# Nanobody mutations at a helical site on an AraC family regulator

This site on an AraC family transcriptional regulator from Fluviispira poses a problem of mixed chemistry. Its helices and strands present aromatic and aliphatic side chains, while the adjoining loops are rich in amides and charges. A binder, here a nanobody, has to cover nonpolar surface without leaving buried polar groups unpaired.

Target sequence: MNVIEMKTPKFLVGIETRTQNSLEIKGEGKIPALWNQFFNFFKIDKKISSDIYAIYSNYESDENGQYDYFIGYEIANPDKYLNGDSYVVKQIEVGTYSVISPINKISENVAYSTWQKIWRMNAKQLGGERLFHTDFEVYTNDKKNGQQSLVNIYLSLKK

Starting nanobody: QVQLVQSGGGLVQAGGSLRLSCAASVRIDLSTILGWYRQAPGKQRELVADILGDGDTNYADSGKGRFTISRDNAKNTVYLQMNRLKPEDTAVYYCHAGGYGLSPLDAWGQGTQVTVSS

Here is the predicted structure of the unmutated complex.
Amino acid sequence: MNVIEMKTPKFLVGIETRTQNSLEIKGEGKIPALWNQFFNFFKIDKKISSDIYAIYSNYESDENGQYDYFIGYEIANPDKYLNGDSYVVKQIEVGTYSVISPINKISENVAYSTWQKIWRMNAKQLGGERLFHTDFEVYTNDKKNGQQSLVNIYLSLKK
Amino acid sequence: QVQLVQSGGGLVQAGGSLRLSCAASVRIDLSTILGWYRQAPGKQRELVADILGDGDTNYADSGKGRFTISRDNAKNTVYLQMNRLKPEDTAVYYCHAGGYGLSPLDAWGQGTQVTVSS
Repeated sequence: MNVIEMKTPKFLVGIETRTQNSLEIKGEGKIPALWNQFFNFFKIDKKISSDIYAIYSNYESDENGQYDYFIGYEIANPDKYLNGDSYVVKQIEVGTYSVISPINKISENVAYSTWQKIWRMNAKQLGGERLFHTDFEVYTNDKKNGQQSLVNIYLSLKK
Repeated sequence: QVQLVQSGGGLVQAGGSLRLSCAASVRIDLSTILGWYRQAPGKQRELVADILGDGDTNYADSGKGRFTISRDNAKNTVYLQMNRLKPEDTAVYYCHAGGYGLSPLDAWGQGTQVTVSS
């Protein structure tokens, strides 16, 4: 666990749906369909990197309420996409974040099990109290070292 | 519920080849990460290979260069081709299906014994 300060916002473009954990955990959720749509149909010309961001935002309450779930790429100029019809522009705000990195680098649904661990952690274990504003996962594929894709989870914290 | 049914495996001499198959009970699409794991007696289950929704593959060092994972989404099936088998490859092999994000998909096949004699 690591606490960082995000000093500049990130701007992203992608696709989005609204869901809740009780549906996702039962296998009745929308996240799998959104990932399938993303890989099949989402294309943009200019992205800062090939990292894929999955963003939880617009929380109704805490992890038990509804939220928006977004999948996309970081971009330098969000204005180019504000006139687009099919895509959503998202912002990751400046602020304090807890970074939870899985110990295991294998892809056995590491994000889901990491979230289950997070839900059992208190504020001392997380490095602060959760804000429930913008939380996100970053999926990195570093083929140069033969490493599996790594996911890191960023949790917004109260100051 | 996703069910994974494995086939293949068995006894083979060192240097030989085997192909493992794993068929899913439901449609597999690009939101599904498929993989193969193995567990030798007295050891922890370990990743052998996986294949992501975009087709990217990852291999454990123990089988890199000898093993090939592939998927056929139309047949809801993942394969592991194992070449130049060694006695240390002897284990029970399990296929696995997982997802991205908060998808709870975490399904395991029943296991199949692979035994490599010297």

All structures and effects on binding described here come from a structure prediction model, not from laboratory measurement. Residues are numbered sequentially along each chain rather than by an antibody scheme. Each round mutates the template, meaning the best nanobody so far.

## Round 1: L30→G, D54→N, N58→Y

In the starting nanobody, L30 of CDR1 and D54 of CDR2 rest against target F39, and the L30 backbone hydrogen-bonds to target N36. N58, in CDR2, only skims target Q147, Q148 and S149. The three mutations are predicted to boost binding, and this design becomes the template.

Y58 lies along target G146, Q147 and Q148, N54 stays against F39, and G30 keeps only the backbone bond. Binder S31 loses contact with target N36, and binder D56 its salt bridge to target K143. Broader coverage by the tyrosine ring may outweigh these losses, although no mutation is tested separately.

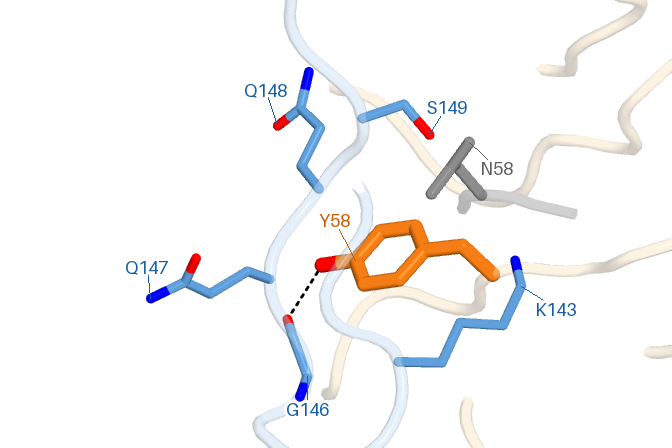
N58→Y beside target G146, Q147 and Q148, with the old side chain gray, the new one orange and target residues blue. Dashes in these pictures mark polar contacts in a single prediction; the text follows the consensus of the predictions, so the two can differ.

## Round 2: G98→P, Y100→W, S103→I

Within CDR3, Y100 sits against target W35, F39 and Y139, S103 grazes target P32 and Y112, and G98 has no stable partner. Predicted binding is much weaker after the mutations.

The nanobody cannot be placed reliably, so its new contacts are unknown. A rigid proline and two enlarged side chains may be incompatible with the loop's bound shape.

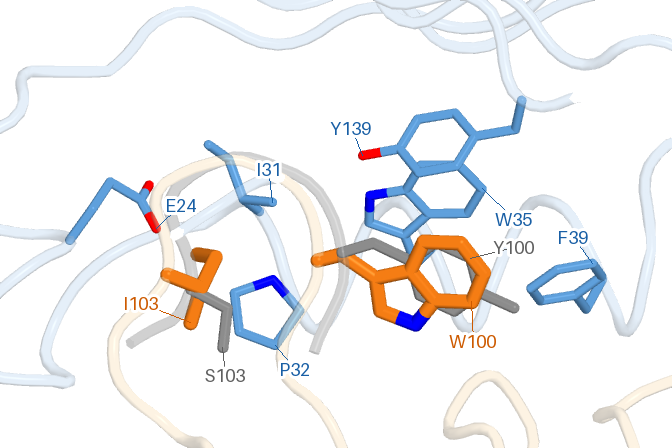
Y100→W and S103→I with target P32, W35, F39 and Y139.

## Round 3: D106→G

This mutation removes the side chain of D106, which lies late in CDR3 and only brushes target S107. It is predicted to be strongly deleterious.

G106 makes no persistent contact, but so small a loss does not explain the result. The aspartate may help support the loop's conformation.

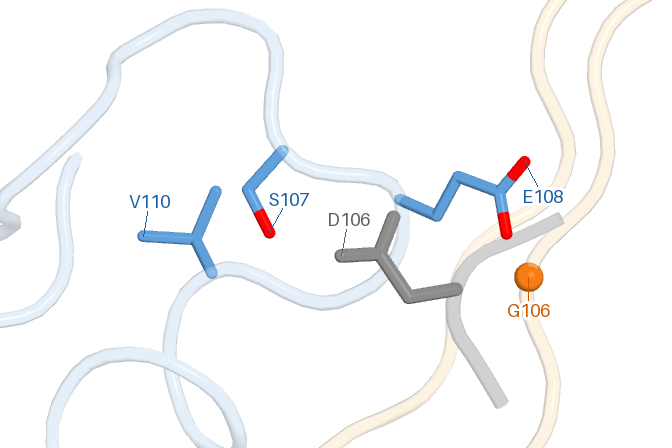
D106→G near target S107, E108 and V110.

## Round 4: I33→L, G53→M, N54→K

I33 of CDR1 has no regular partner on the target. In CDR2, N54 contacts target F39 and G53 just reaches it. Mutating the three is predicted to diminish binding.

L33 meets target E108 and N109, but M53 only skims target N36 and N40, and K54 retains little contact with F39. Binder L102 also loses target Y56. The longer side chains may shift how the nanobody sits.

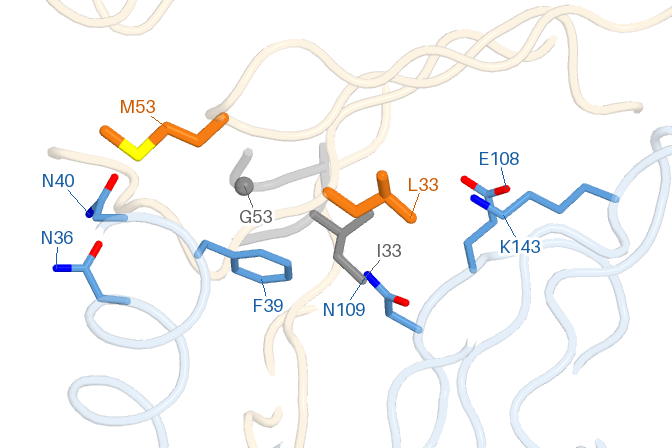
I33→L and G53→M with target N36, F39, N40, E108 and N109.

## Round 5: N54→L, Y58→L, S103→R

In the template, N54 contacts target F39, Y58 covers target G146 to Q148, and S103 lightly touches target P32 and Y112. The combination is predicted to be deleterious.

L54 keeps F39, R103 leans on P32, and binder Y37 gains a hydrogen bond to the backbone of target S107. L58 contacts target K143 in place of the stretch that tyrosine covers, which plausibly contributes to the decline.

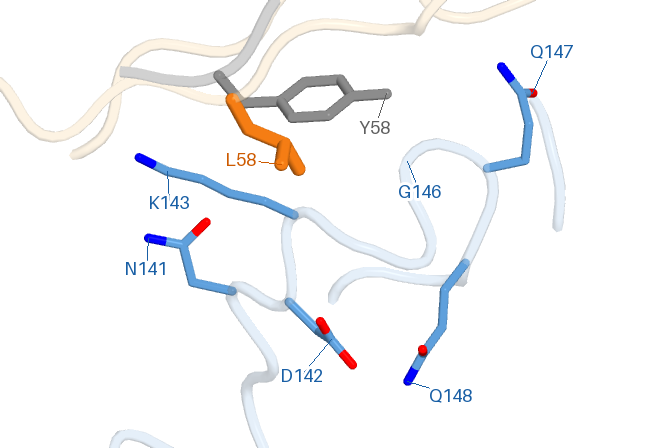
Y58→L with target K143, G146, Q147 and Q148.

## Round 6: I33→T, G99→F, L105→Y

Neither I33 nor CDR3 residue L105 engages the target consistently, and G99 merely grazes target N109. With all three replaced, predicted binding is far weaker.

Y105 gains a backbone hydrogen bond to N109, while T33 and F99 add nothing. Binder G101 loses its hydrogen bonds to target Y112 and Y139, and binder L102 leaves target Y56. The added rings may displace the tip of CDR3.

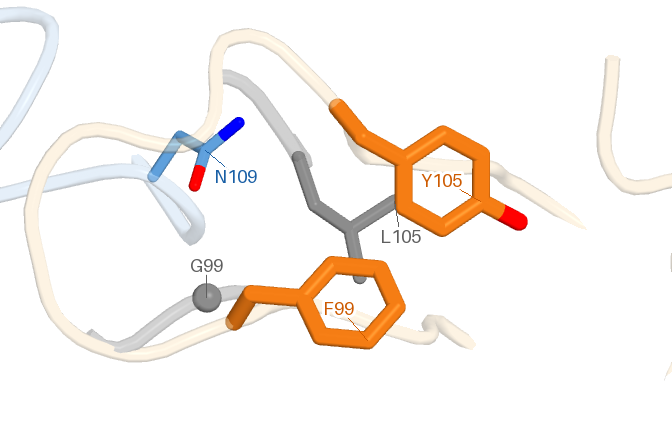
L105→Y and G99→F beside target N109.

## Round 7: S31→N, I33→V, D56→E

S31 in CDR1 rests on target P32, D56 in CDR2 rests on target K143, and I33 lacks a steady contact. These chemically modest mutations are predicted to diminish binding sharply.

N31 keeps P32, V33 brushes target E108 and N109, and E56 disengages. Binder L102 gains target I31, but binder D29 and G30 lose target N36, and binder G101 its backbone bond with target Y112. The disturbance appears to spread across all three CDRs.

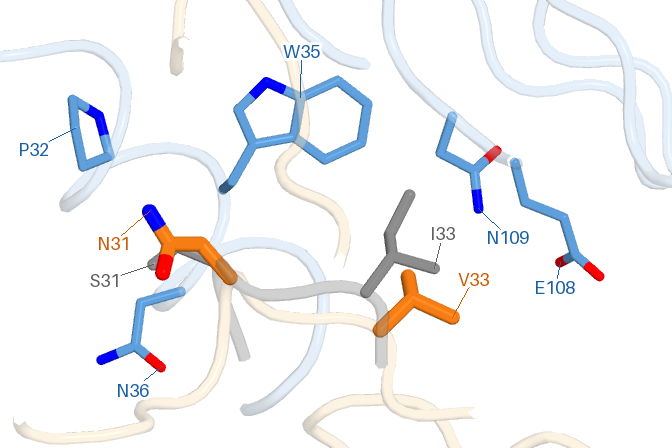
S31→N and I33→V with target P32, N36, E108 and N109.

## Round 8: I33→N, Y100→L, L102→V

Y100 contacts target W35, F39 and Y139, while L102 sits among target Y56, W115 and W119. I33 has no stable partner. The mutations are predicted to be roughly neutral, and the template is retained.

L100 keeps W35 and Y139 but loses F39, and N33 remains unengaged. V102 holds leucine's partners, adding target Y112 and a backbone hydrogen bond to Y56. Gains and losses may cancel.

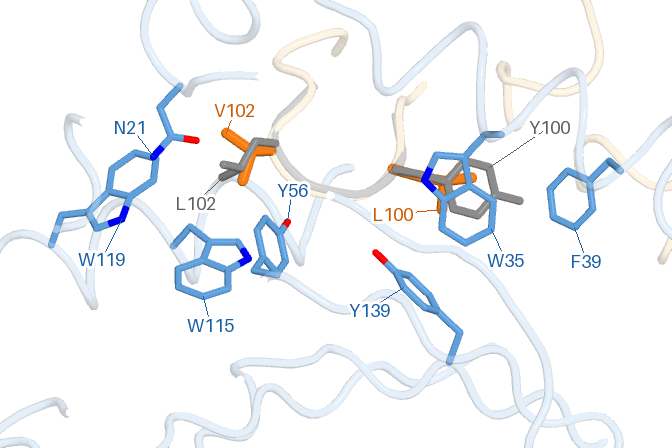
L102→V and Y100→L among target W35, F39, Y56, W115, W119 and Y139.

## Round 9: G98→W, G101→H, P104→L

The G101 backbone hydrogen-bonds to target Y139 and to the backbone of target Y112. P104 also lies against Y112, whereas G98 makes no lasting contact. This set is predicted to be highly deleterious.

No trustworthy bound arrangement emerges. Replacing two glycines and a proline probably alters both the bulk and the backbone preferences of CDR3, though the individual effects cannot be separated.

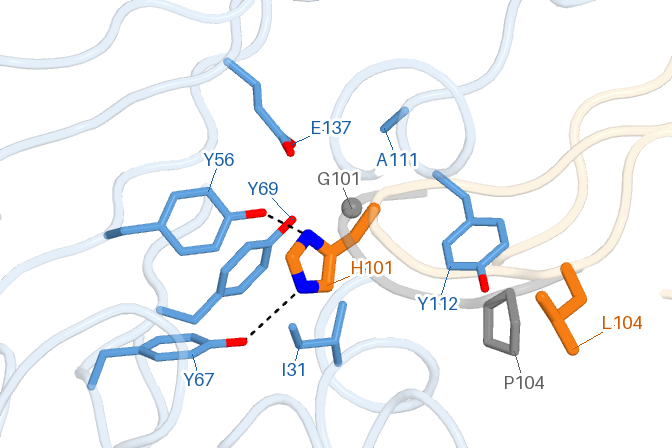
G101→H and P104→L with target Y56, Y69, A111 and Y112.

## Round 10: L102→V

The leucine lying among target Y56, W115 and W119 is now shortened to valine on its own. Predicted binding is stronger, and V102 joins the template.

Valine keeps those aromatic neighbours, reaches target E24 and forms a backbone hydrogen bond to Y56. Its compact side chain may let the loop settle closer while still filling the pocket. The result suggests that I33→N and Y100→L, taken together, offset this benefit in round 8.

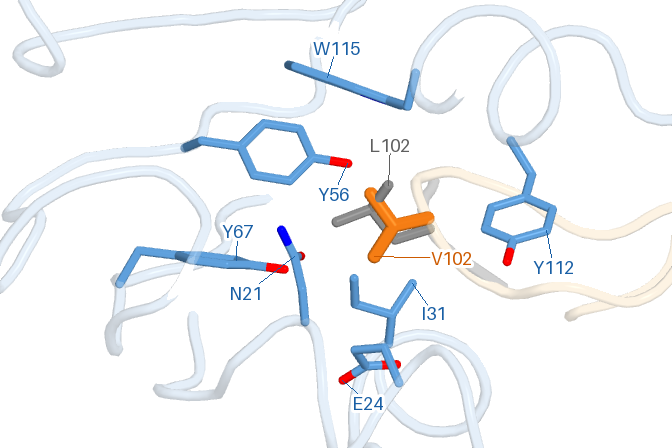
L102→V with target E24, Y56, Y112 and W115.

## Round 11: D29→N, D50→S, Y100→R

D29 in CDR1 touches target N36, D50 in CDR2 hydrogen-bonds to target S149, and Y100 meets target W35, F39 and Y139. The mutations are predicted to diminish binding greatly.

N29 and R100 keep the same neighbours, while S50 loses the hydrogen bond and only skims target Q148. That loss and the cost of partly burying arginine's charge are both plausible causes.

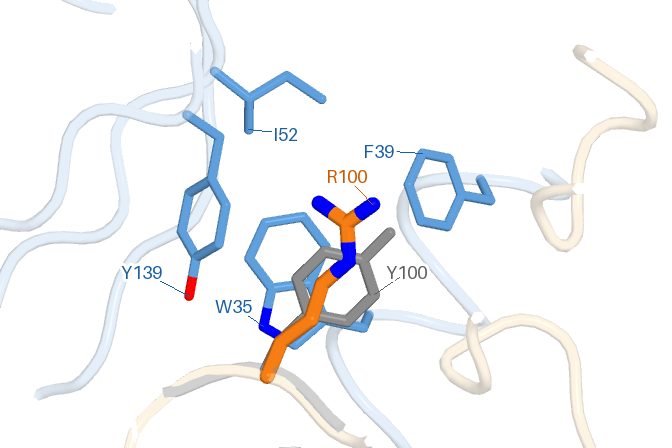
Y100→R with target W35, F39, I52 and Y139.

## Round 12: T32→F, G53→A, G99→L

T32 of CDR1 has no consistent target contact, and G53 and G99 only just reach target F39 and N109, respectively. Enlarging all three is predicted to be beneficial, and they are carried into the template.

A53 now rests on F39, and L99 lies against target P32 with a backbone hydrogen bond to N109. F32 finds no partner. In CDR2, D56 gains contact with target N141, Y58 with target L150, and T57 pairs backbone to backbone with target D142. The hydrogen bonds from binder G101 to target Y139 and from binder V102 to target Y56 disappear. Added nonpolar contact and a closer CDR2 probably compensate, but the credit belongs to the set.

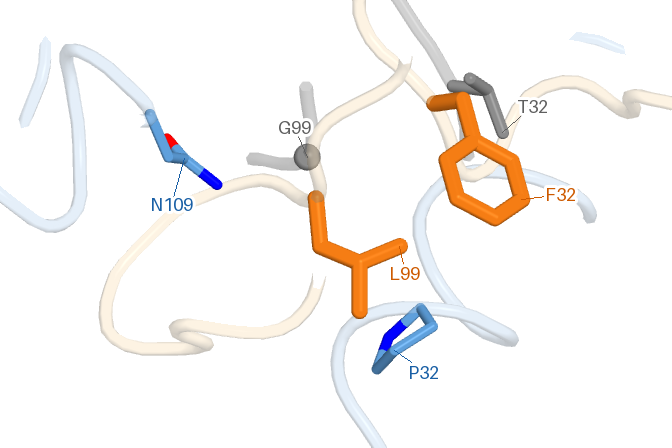
G99→L and T32→F with target P32 and N109.

## Round 13: A53→S, D56→L, D106→Y

A53 contacts target F39, D56 hydrogen-bonds to target N141, and D106 grazes target N109. Here predicted binding is weaker than the template's.

S53 largely withdraws from F39. L56 touches target Y139, T140 and N141 without the hydrogen bond, and binder T57 loses its pairing with target D142. Y106 gains target E108, and binder V102 gains target I25 and Y112, but the extra contact seems a poor exchange for what CDR2 gives up.

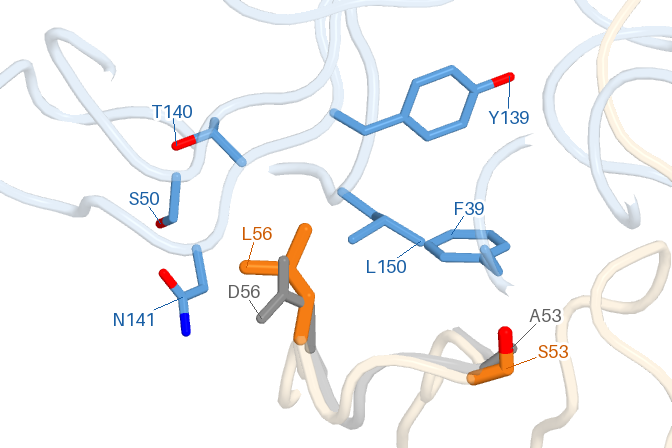
D56→L and A53→S with target F39, Y139, T140 and N141.

## Round 14: V102→G

This mutation strips away the valine side chain surrounded by target N21, E24, Y56, W115 and W119. It is predicted to diminish binding severely.

G102 makes only glancing contact with the aromatic residues, and a new contact between binder W108 and target E108 does not compensate. An emptied pocket, perhaps with a more flexible loop, is the likely cause.

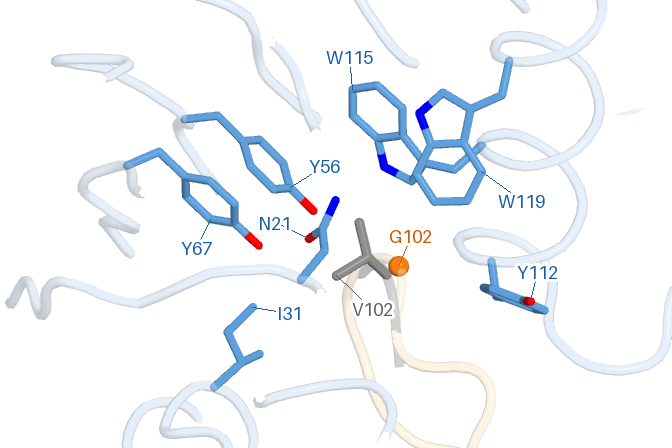
V102→G among target N21, Y56, Y112, W115 and W119.

## Round 15: D29→P, Y58→I, Y100→I

D29 touches target N36, and Y100 sits against target W35 and Y139. Y58 covers target Q148 to L150 and hydrogen-bonds to the Q148 backbone. The variant's predicted binding is far weaker.

Its position on the target is too uncertain to assign contacts. Proline may distort CDR1, and isoleucine may be a poor substitute for either flat ring.

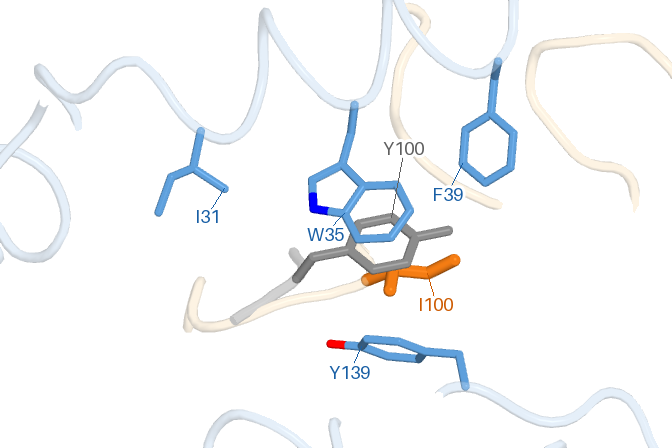
Y100→I with target I31, W35, F39 and Y139.

## Round 16: D29→R, S31→V, Y100→D

D29 and S31 lie on target N36 and P32, respectively, while Y100 contacts target W35 and Y139. Replacing them is predicted to be strongly deleterious.

The modelled complex is unreliable. A carboxylate would be costly to bury beside aromatic rings, although the CDR1 mutations may also contribute.

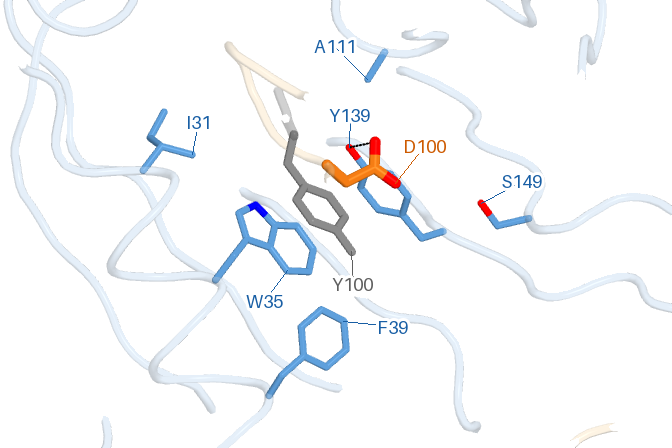
Y100→D with target W35, F39, A111 and Y139.

## Round 17: Y100→V, S103→T, P104→I

Y100 meets target W35 and Y139, S103 hydrogen-bonds with target E24 and N109, and P104 rests on target I25 and Y112. Predicted binding becomes much weaker.

No dependable placement is found. Three more β-branched residues around binder V102, with the loss of proline's constraint, may disfavour the turn in CDR3.

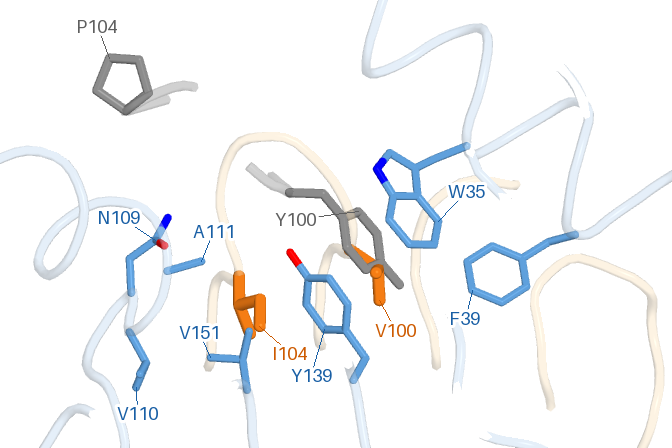
Y100→V and P104→I with target W35, F39, N109 and Y139.

## Round 18: L52→W

L52 of CDR2, which lies against target L150, is enlarged to tryptophan. The mutation is predicted to be very deleterious.

W52 contacts target Y139 instead. Binder T57 and K64 lose their backbone bond and salt bridge, respectively, with target D142, and binder V102 loses target N21. Binder H96, G101 and P104 gain interactions with target E108, Y139 and N109, respectively, but the bulky indole appears to push CDR2 away from the D142 loop.

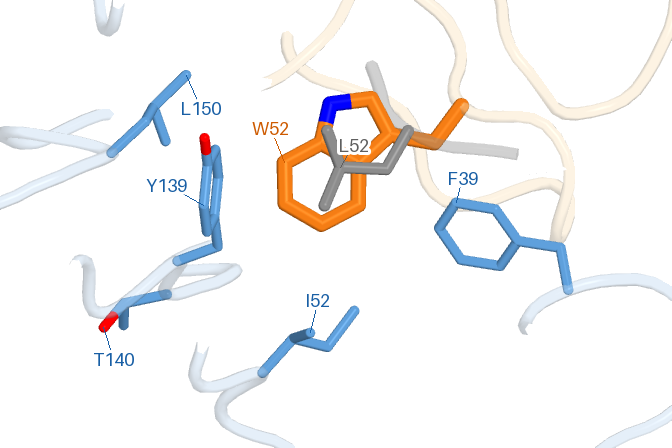
L52→W with target F39, Y139, T140 and L150.

## The combined design: L30→G, T32→F, G53→A, D54→N, N58→Y, G99→L, L102→V

The best design is the template from round 12, which also carries the mutations of rounds 1 and 10. Its predicted binding is much stronger than that of the starting nanobody, and its interface is modelled with confidence.

Final sequence: QVQLVQSGGGLVQAGGSLRLSCAASVRIDGSFILGWYRQAPGKQRELVADILANGDTYYADSGKGRFTISRDNAKNTVYLQMNRLKPEDTAVYYCHAGLYGVSPLDAWGQGTQVTVSS

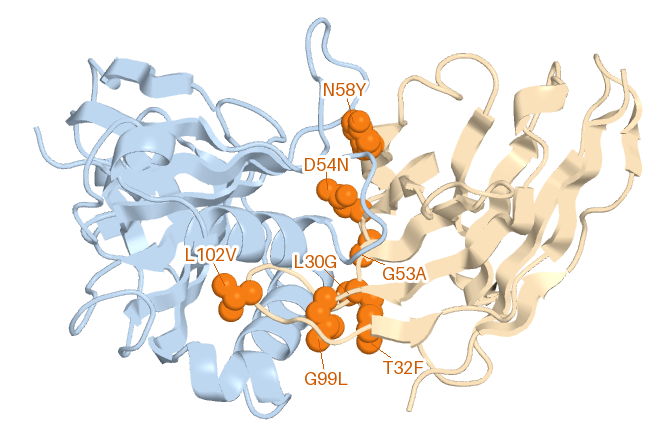
The whole final complex, with the target pale blue, the binder pale orange and side chains that differ from the start as orange spheres.

## What this target wants from a binder

The predictions favour a CDR3 that fits closely among the target's aromatic residues. The clearest evidence is at binder position 102, facing target Y56, W115 and W119, where valine outperforms leucine and glycine is far poorer than valine. Around it, binder Y100 covers target W35 and Y139, G101 pairs with the target Y112 backbone, S103 supplies hydrogen bonds, and L99 and P104 add nonpolar contact. Tyrosine is the safest choice at 100 and leucine may be tolerated, though every replacement there comes with other mutations.

In CDR2, the favoured design has leucine at 52 against target L150, a small alanine at 53 against target F39, and tyrosine at 58 along target Q148 to L150. Binder D56, T57 and framework K64 provide polar partners for target N141 and D142, while CDR1 residues 29 to 31 rest on target P32 and N36.

Single mutations argue against tryptophan at binder position 52 and glycine at 102 or 106, even though D106 hardly contacts the target. Combined mutations argue less directly against charge at 100, aliphatic residues at 58, and replacing D56, G98, G101 or P104. Overall, the predictions favour nonpolar side chains sized to their sites, with the shape of CDR3 and the polar contacts of CDR2 preserved.